User: What is the target, and where does the binder sit on it?

Reply: It is an archaeal acyl-CoA thioesterase, or possibly one domain of it. The site centres on an exposed strand, with a helix alongside. Every structure and outcome here is predicted by a model, and none has been checked experimentally.

User: Here is the target: MARGFGMAIRVRLSETDALGVVYYGQYFSYFDLARLEMLRKAGITLEFLRRRKLGFVAAKAACRYLSSLKFDDKFTVRVEVARLGNASVEYRHTITKGRKRIAEGEVTDVMVKDVGGAAKIPEDIRKRLLRFG

And the starting minibinder: MLESITIEFDPASNDDEARVRVRFTLDGEPYEVVGTARELETRPGVVSFRDRSGYLVSIAVNPRAARRLRRLRR

A model of the two together, with the target as the first chain:
Amino acid sequence: MARGFGMAIRVRLSETDALGVVYYGQYFSYFDLARLEMLRKAGITLEFLRRRKLGFVAAKAACRYLSSLKFDDKFTVRVEVARLGNASVEYRHTITKGRKRIAEGEVTDVMVKDVGGAAKIPEDIRKRLLRFG
Amino acid sequence: MLESITIEFDPASNDDEARVRVRFTLDGEPYEVVGTARELETRPGVVSFRDRSGYLVSIAVNPRAARRLRRLRR
Repeated sequence: MARGFGMAIRVRLSETDALGVVYYGQYFSYFDLARLEMLRKAGITLEFLRRRKLGFVAAKAACRYLSSLKFDDKFTVRVEVARLGNASVEYRHTITKGRKRIAEGEVTDVMVKDVGGAAKIPEDIRKRLLRFG
Repeated sequence: MLESITIEFDPASNDDEARVRVRFTLDGEPYEVVGTARELETRPGVVSFRDRSGYLVSIAVNPRAARRLRRLRR
């Protein structure tokens, strides 16, 4: 059983500034990509949640920048479930290029019911998330 | 983990010179960042600063979602 989830990404030109360096804000998008793909592999797709009138919204996130990425770099972004609350999921992220540590991050999602309503995480969803934690 | 986030604005100001105070705990260490909105390069919900090791750190907060977290924890 895999601990967490990782995916490889190649930096696109549109993700960089005039010097070919990845914008700091872009790292949050890399976190989003890994998190959404992990959820999909757990069967927690957007359609699955929509049918149940549930969703996740990010409440807070952080990124520590240890080094930089440049256009055309290949890197790995990883995600794992660090903590499950009653209605929240705390994810930990890492970004590496080979053995070099590029960034560390975290994202906290809150489960909501329809627009605006907070909701507890159902047990079946909780069990699926634990596979990656 | 990022916890205990508080953001305060001077209510008497509505420009880039408004004072901003952000308090939070990151990986068990408390931080307080104070400055004008311009000095902090503040965008709605995003604050950047240097940690004790000198690394740049960015924090993003969705106030509505963060409020739900506080209620559901208690």

How do they meet?

Reply: Binder residues 56 to 62 pair with the target's strand from Ala59 to Tyr65 through backbone hydrogen bonds. The binder's Asp27 and Asp51 form salt bridges with target Arg64, and its helix rests near target Ala59. This starting design is the reference until a mutant beats it.

User: In the binder, would tyrosine in place of Leu56, methionine in place of Ile59 and leucine in place of Ala60 leave binding unaffected?

Reply: No, predicted binding drops, and the mutant has no reliable pose. All three sit on the pairing strand, where Leu56 lies against target Tyr24 and Tyr65, and Ala60 hydrogen-bonds to target Ala61. Extra bulk may obstruct the pairing, though no single substitution can be blamed.

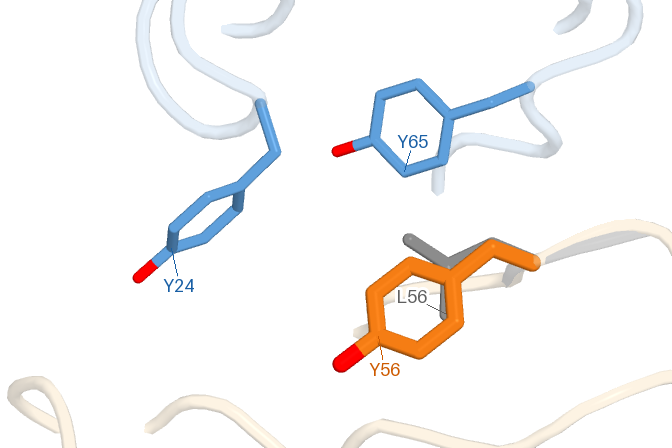
Tyrosine in place of Leu56 near target Tyr24 and Tyr65, with the old side chain gray, the new orange and target residues blue. Here and below, any dashes link polar atoms that lie close in one sampled model; the description keeps to bonds found in a majority of the models.

User: Do valine in place of Gly35, proline in place of Leu56 and isoleucine in place of Asn62 make a gain-of-binding mutant?

Reply: No, the prediction is neutral. Pro56 keeps leucine's contacts, including the backbone bond to target Tyr65, presumably through its carbonyl. Ile62 keeps the backbone bond to target Ala59 but leans on Ala58. Position 35 stays off the interface.

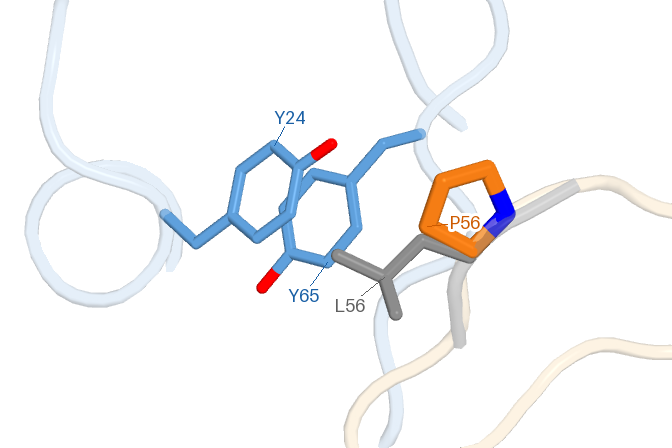
Proline in place of Leu56, with target Tyr24 and Tyr65.

User: How would you describe the impact of tyrosine in place of Asp27, glutamine in place of Tyr55 and serine in place of Ala65?

Reply: Negative, most likely, with no dependable pose. The mutant gives up a salt bridge to target Arg64, a ring against target Arg64 and Leu66, and a nonpolar contact with target Ala59. Any of these could matter.

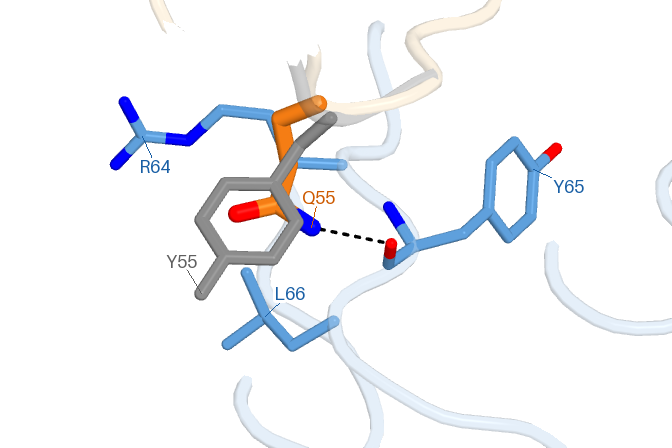
Glutamine in place of Tyr55, with target Arg64, Tyr65 and Leu66.

User: Do valine in place of Leu26, tyrosine in place of Asp27 and threonine in place of Asn62 give the target a stronger partner?

Reply: No, a weaker one is predicted, and its placement is uncertain. In the reference, Leu26 only grazes target Arg64, and Asn62 bonds to target Ala59. Both mutants lacking Asp27 fare worse, suggesting that its charge matters, though neither isolates it.

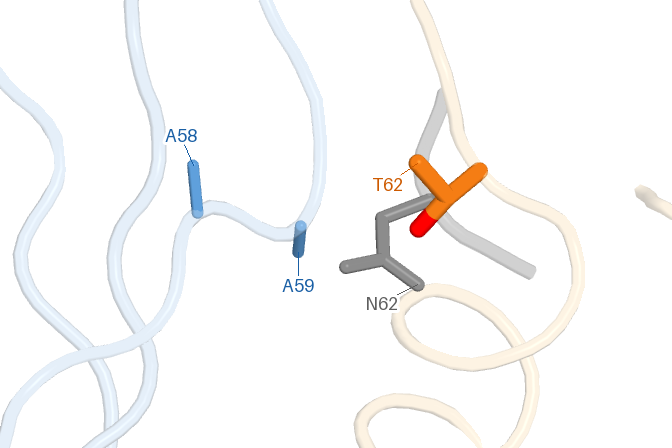
Threonine in place of Asn62, with target Ala58 and Ala59.

User: Would methionine in place of Tyr55, tryptophan in place of Leu56 and valine in place of Ala65 be a step backward?

Reply: Yes, modelled binding worsens, and no clear pose emerges. Losing the ring against target Arg64 and Leu66 could be responsible, as could crowding tryptophan against target Tyr24 and Tyr65. Valine's effect near target Ala59 cannot be separated out.

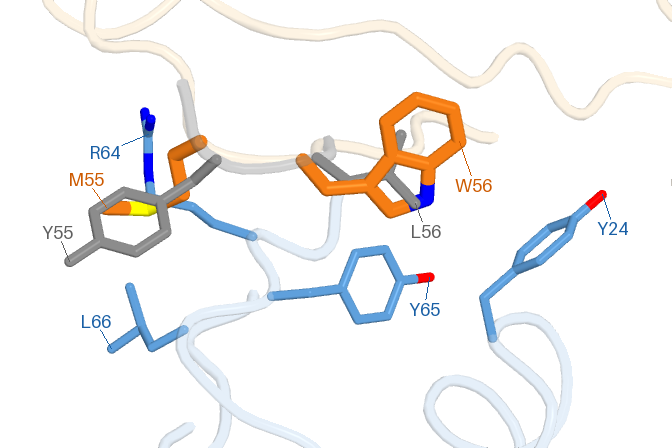
Tryptophan in place of Leu56 and methionine in place of Tyr55, with target Tyr24, Arg64, Tyr65 and Leu66.

User: Is binding unchanged with phenylalanine in place of Leu2, leucine in place of Glu3 and arginine in place of Ile59?

Reply: No, it is expected to fall, with the docking unresolved. Binder Leu2 normally nestles against target Lys60 and Ala62, with Glu3 and Ile59 brushing the same strand. Removing an acid and adding arginine near that lysine may be electrostatically unfavorable.

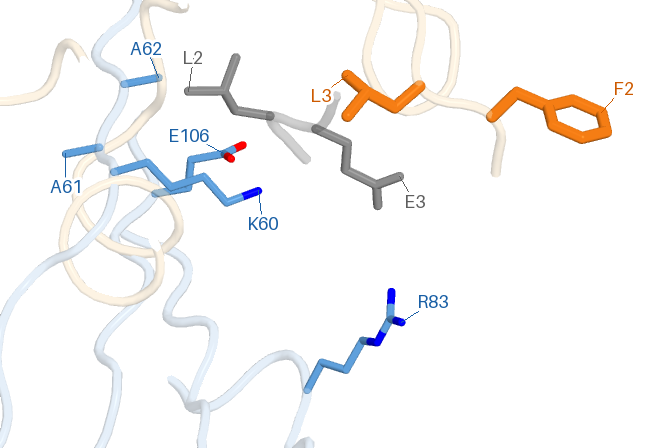
Phenylalanine in place of Leu2 and leucine in place of Glu3, overlaid on the reference pose near target Lys60, Ala62 and Glu106.

User: Should glutamine in place of Glu3, phenylalanine in place of Ser58 and tyrosine in place of Arg73 count as a gain?

Reply: No, computed binding is about level, although the binder docks differently. Gln3 now makes a backbone bond with target Tyr65, and Tyr73 skims target Tyr23. Phe58 loses serine's contacts with target Phe28, Cys63 and Tyr65, perhaps because a ring cannot fit there.

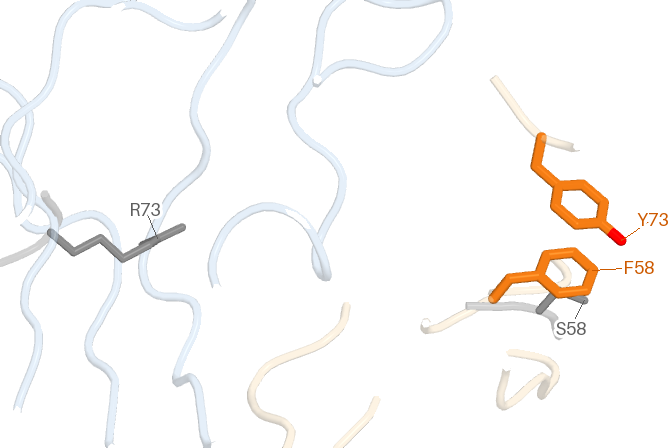
Phenylalanine in place of Ser58 and tyrosine in place of Arg73, with the old binder overlaid on the new pose and no target residue close enough to draw.

User: What is the impact of methionine in place of Ala65 alone?

Reply: Negligible, most likely. From the binder's helix, methionine reaches past target Ala59 to the nonpolar Val57 and Val110. Binder Arg68 meanwhile stops packing against target Gly116 and other contacts shuffle, so gains and losses may cancel.

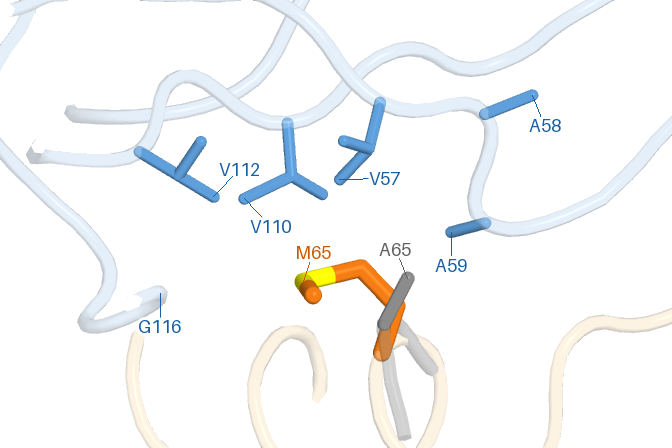
Methionine in place of Ala65, with target Val57, Ala59 and Val110.

User: Does arginine in place of Leu56 make a stronger partner?

Reply: No, an equivalent one in the model. Arginine keeps the packing against target Tyr24 and Tyr65 and the backbone bond to the latter. Its long aliphatic stem can apparently stand in for leucine.

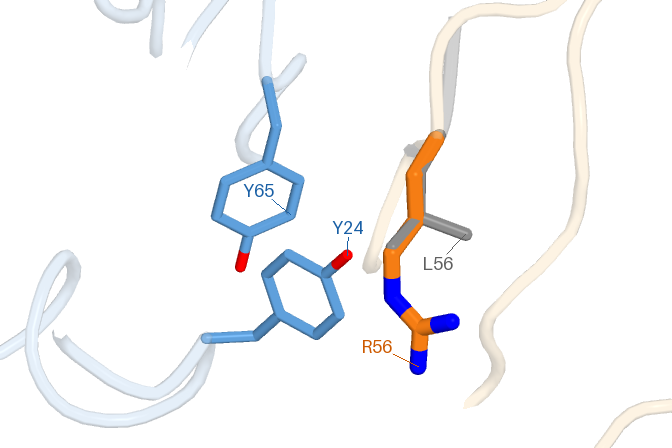
Arginine in place of Leu56, with target Tyr24 and Tyr65.

User: Would phenylalanine in place of Leu26 set the binder back?

Reply: No, it is a predicted step forward, and this mutant becomes the reference. Where leucine only grazed target Arg64, phenylalanine lies against it, and aromatic faces suit arginine's flat, charged end. That seems to outweigh binder Arg68 losing its hold on target Gly116.

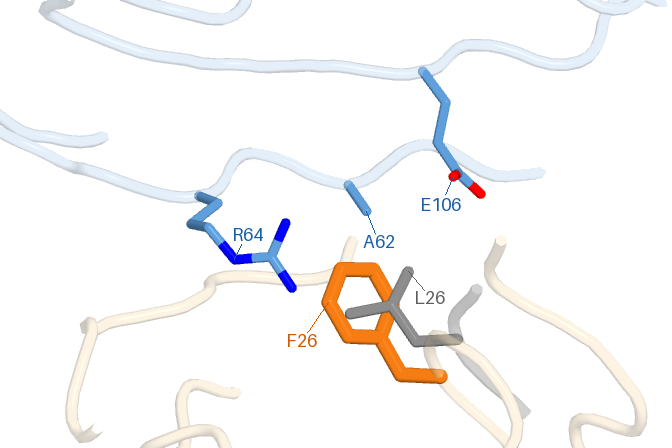
Phenylalanine in place of Leu26, with target Ala62, Arg64 and Glu106.

User: Would isoleucine in place of Ser4, histidine in place of Tyr55 and methionine in place of Ala65 leave binding as it is?

Reply: No, predicted binding rises, and all three carry into the new reference. Ile4 gains a contact with target Lys60 as binder Ile5 loses one. His55 keeps a ring against target Arg64 and Leu66, and Met65 spreads over target Val57, Ala59, Val110 and Val112. Methionine alone was neutral earlier, so the credit stays with the combination.

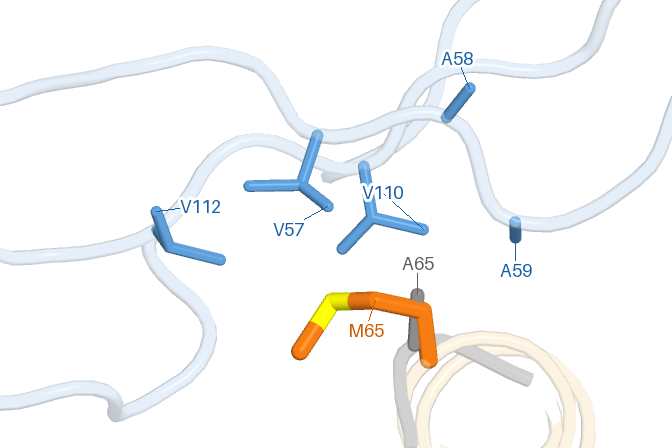
Methionine in place of Ala65, with target Val57, Ala59, Val110 and Val112.

User: Is serine in place of Asn62 a gain-of-binding substitution?

Reply: No, this mutant is computed to lose binding. The pose shifts, and the loop residue loses both its backbone bond and its packing with target Ala59. Binder Met65 slips off target Val57 and Val112, and a new salt bridge from binder Glu3 to target Lys60 apparently cannot compensate.

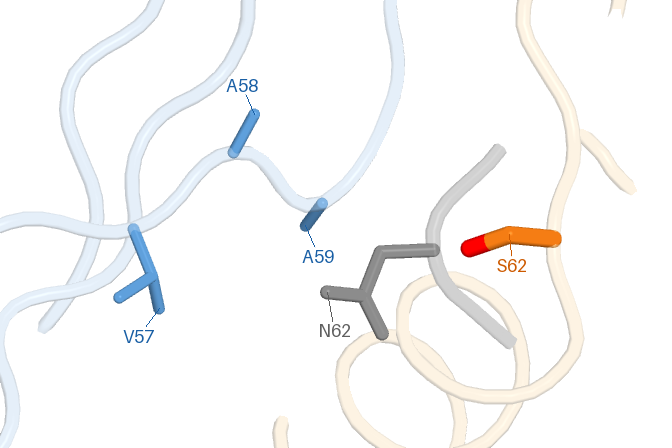
Serine in place of Asn62, with target Val57, Ala58 and Ala59.

User: What effect do methionine in place of His55, isoleucine in place of Leu56 and asparagine in place of Ile59 have?

Reply: A strongly negative one, most likely, with no trustworthy pose. The ring beside target Arg64 goes, the branching changes beside target Tyr24, and a polar group replaces isoleucine against target Ala62. Together they may unsettle the pairing strand.

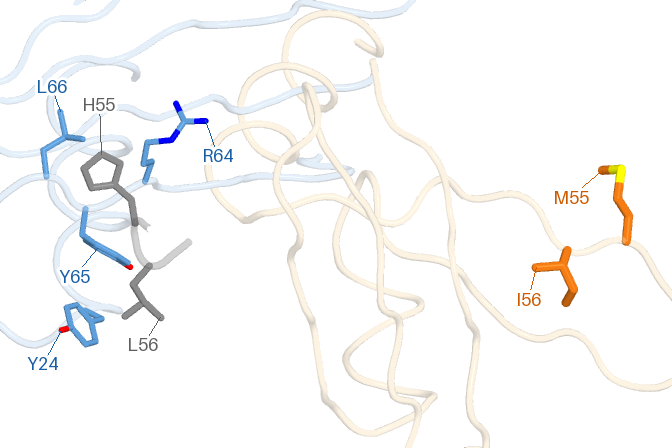
Isoleucine in place of Leu56 and methionine in place of His55, overlaid on the reference pose near target Tyr24, Arg64, Tyr65 and Leu66.

User: Does the target get a stronger partner from glutamate in place of Ile4, tyrosine in place of Val61 and valine in place of Met65?

Reply: No, a far weaker one is predicted. Glu4 loses the contact with target Lys60 despite its opposite charge, Val65 falls short of target Val112, and Tyr61 remains marginal. Binder Leu2, Pro44 and Leu69 also lose contacts, suggesting a generally looser fit.

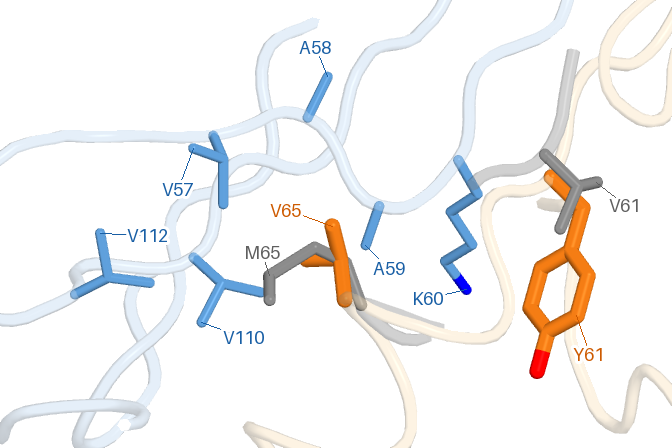
Valine in place of Met65 and tyrosine in place of Val61, with target Val57, Ala59, Lys60, Val110 and Val112.

User: Are tyrosine in place of Phe26, valine in place of Gly45 and serine in place of Asn62 a step backward?

Reply: No, a large step forward in the prediction, making this the reference. Tyr26 covers target Ala62 as well as Arg64. Ser62 keeps the backbone pairing with target Ala59 and adds a hydrogen bond to that backbone, while Val45 makes no lasting target contact. Serine alone did worse, so its fit appears to depend on the accompanying substitutions.

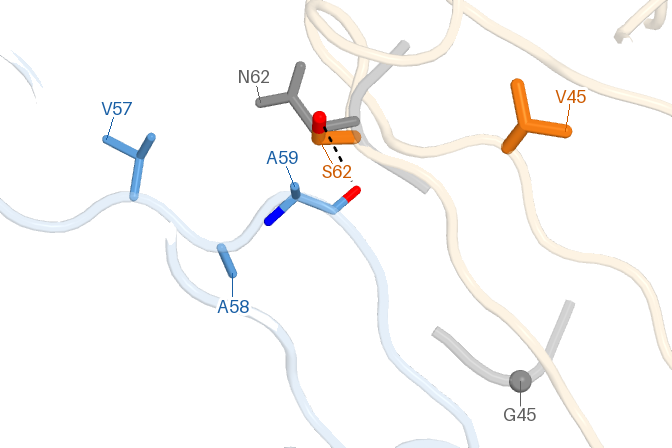
Serine in place of Asn62 and valine in place of Gly45, with target Val57, Ala58 and Ala59.

User: Is binding unaffected by asparagine in place of Ala12, arginine in place of Tyr26 and alanine in place of Leu56?

Reply: No, it is expected to drop sharply, and the pose becomes unreliable. Arg26 would put a positive charge beside target Arg64, and Ala56 offers little to target Tyr24 and Tyr65. Both are plausible causes, whereas position 12 lies off the reference's interface.

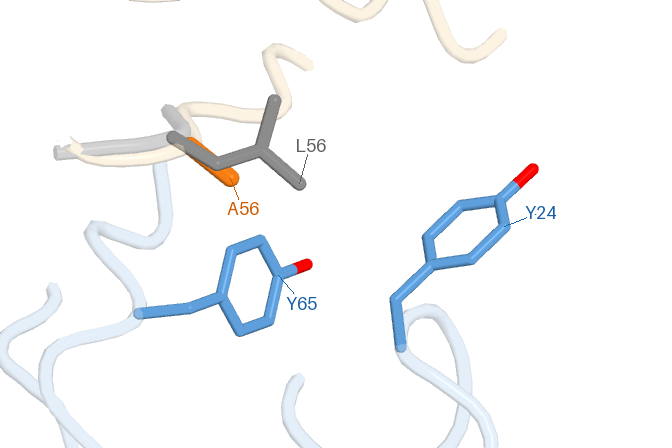
Alanine in place of Leu56, with target Tyr24 and Tyr65.

User: Does the binder gain from leucine in place of Tyr26, glycine in place of Ser58 and alanine in place of its own Arg64?

Reply: No, it loses heavily in the model. Leu26 only brushes target Ala62 and Arg64. Gly58 keeps the backbone bond to target Cys63 but no longer touches Phe28 or Tyr65, and Ala64 gives up faint contacts around target Gly116. Thinner packing probably explains the loss.

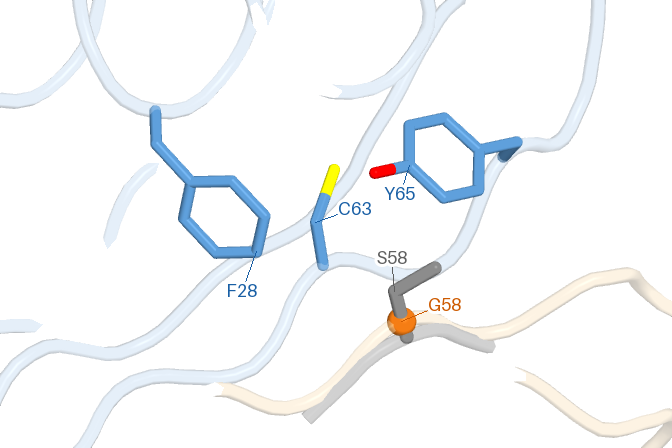
Glycine in place of Ser58, with target Phe28, Cys63 and Tyr65.

User: How would you describe glutamate in place of His55, arginine in place of Ile59 and leucine in place of Ala60?

Reply: Very negative, most likely, with no settled pose. Glutamate might complement target Arg64, but it removes the ring there. Arg59 brings charge against target Ala62, and Leu60 may crowd the backbone pairing with target Ala61.

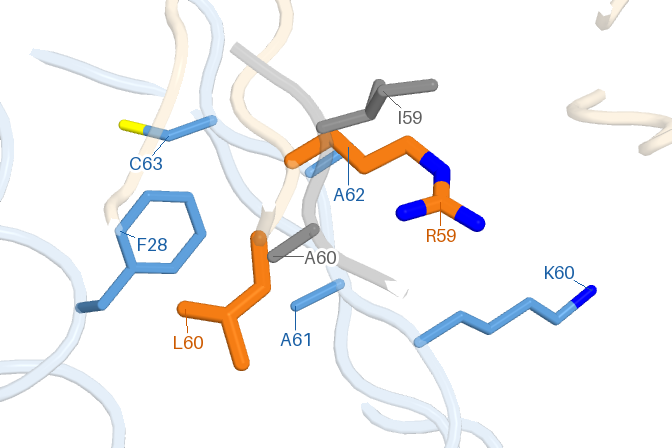
Leucine in place of Ala60 and arginine in place of Ile59, overlaid on the reference pose near target Phe28, Lys60, Ala61 and Ala62.

User: Which design is best overall?

Reply: The one carrying Ile4, Tyr26, Val45, His55, Ser62 and Met65. It is predicted to bind far better than the start, with a confidently modelled interface.

Its sequence is: MLEIITIEFDPASNDDEARVRVRFTYDGEPYEVVGTARELETRPVVVSFRDRSGHLVSIAVSPRMARRLRRLRR

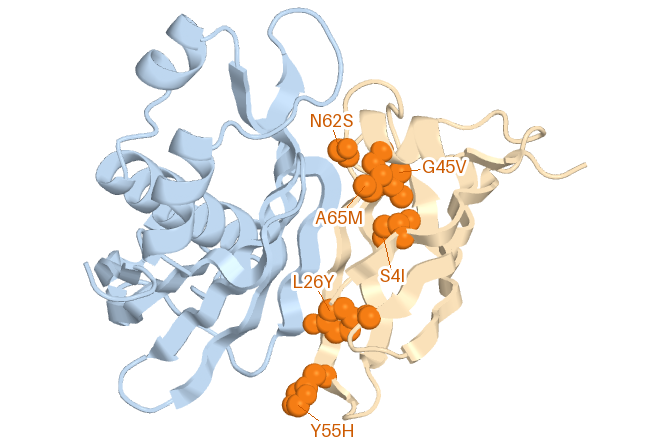
The final complex, with the target pale blue, the binder pale orange and side chains that differ from the start as orange spheres.

User: What does this target want from a binder?

Reply: The predictions favor a strand whose backbone pairs with target Ala59, Ala61, Cys63 and Tyr65. Around target Arg64, they favor acids at binder positions 27 and 51 and rings at 26 and 55. Only the ring at 26 shows its benefit in isolation.

Elsewhere on the binder, Leu2 and Glu3 hold target Lys60, and Met65 lies over target Ala59. Position 56 accepts leucine, proline or arginine, while small Ser58 fits against target Phe28. Serine at 62 is favored only alongside Tyr26 and Val45.

The predictions argue against replacing Asp27, Ile59 or Ala60, removing the ring at 55, putting a large aromatic at 56 or placing positive charge at 26. Those warnings all come from mutants with several substitutions, so each remains an inference.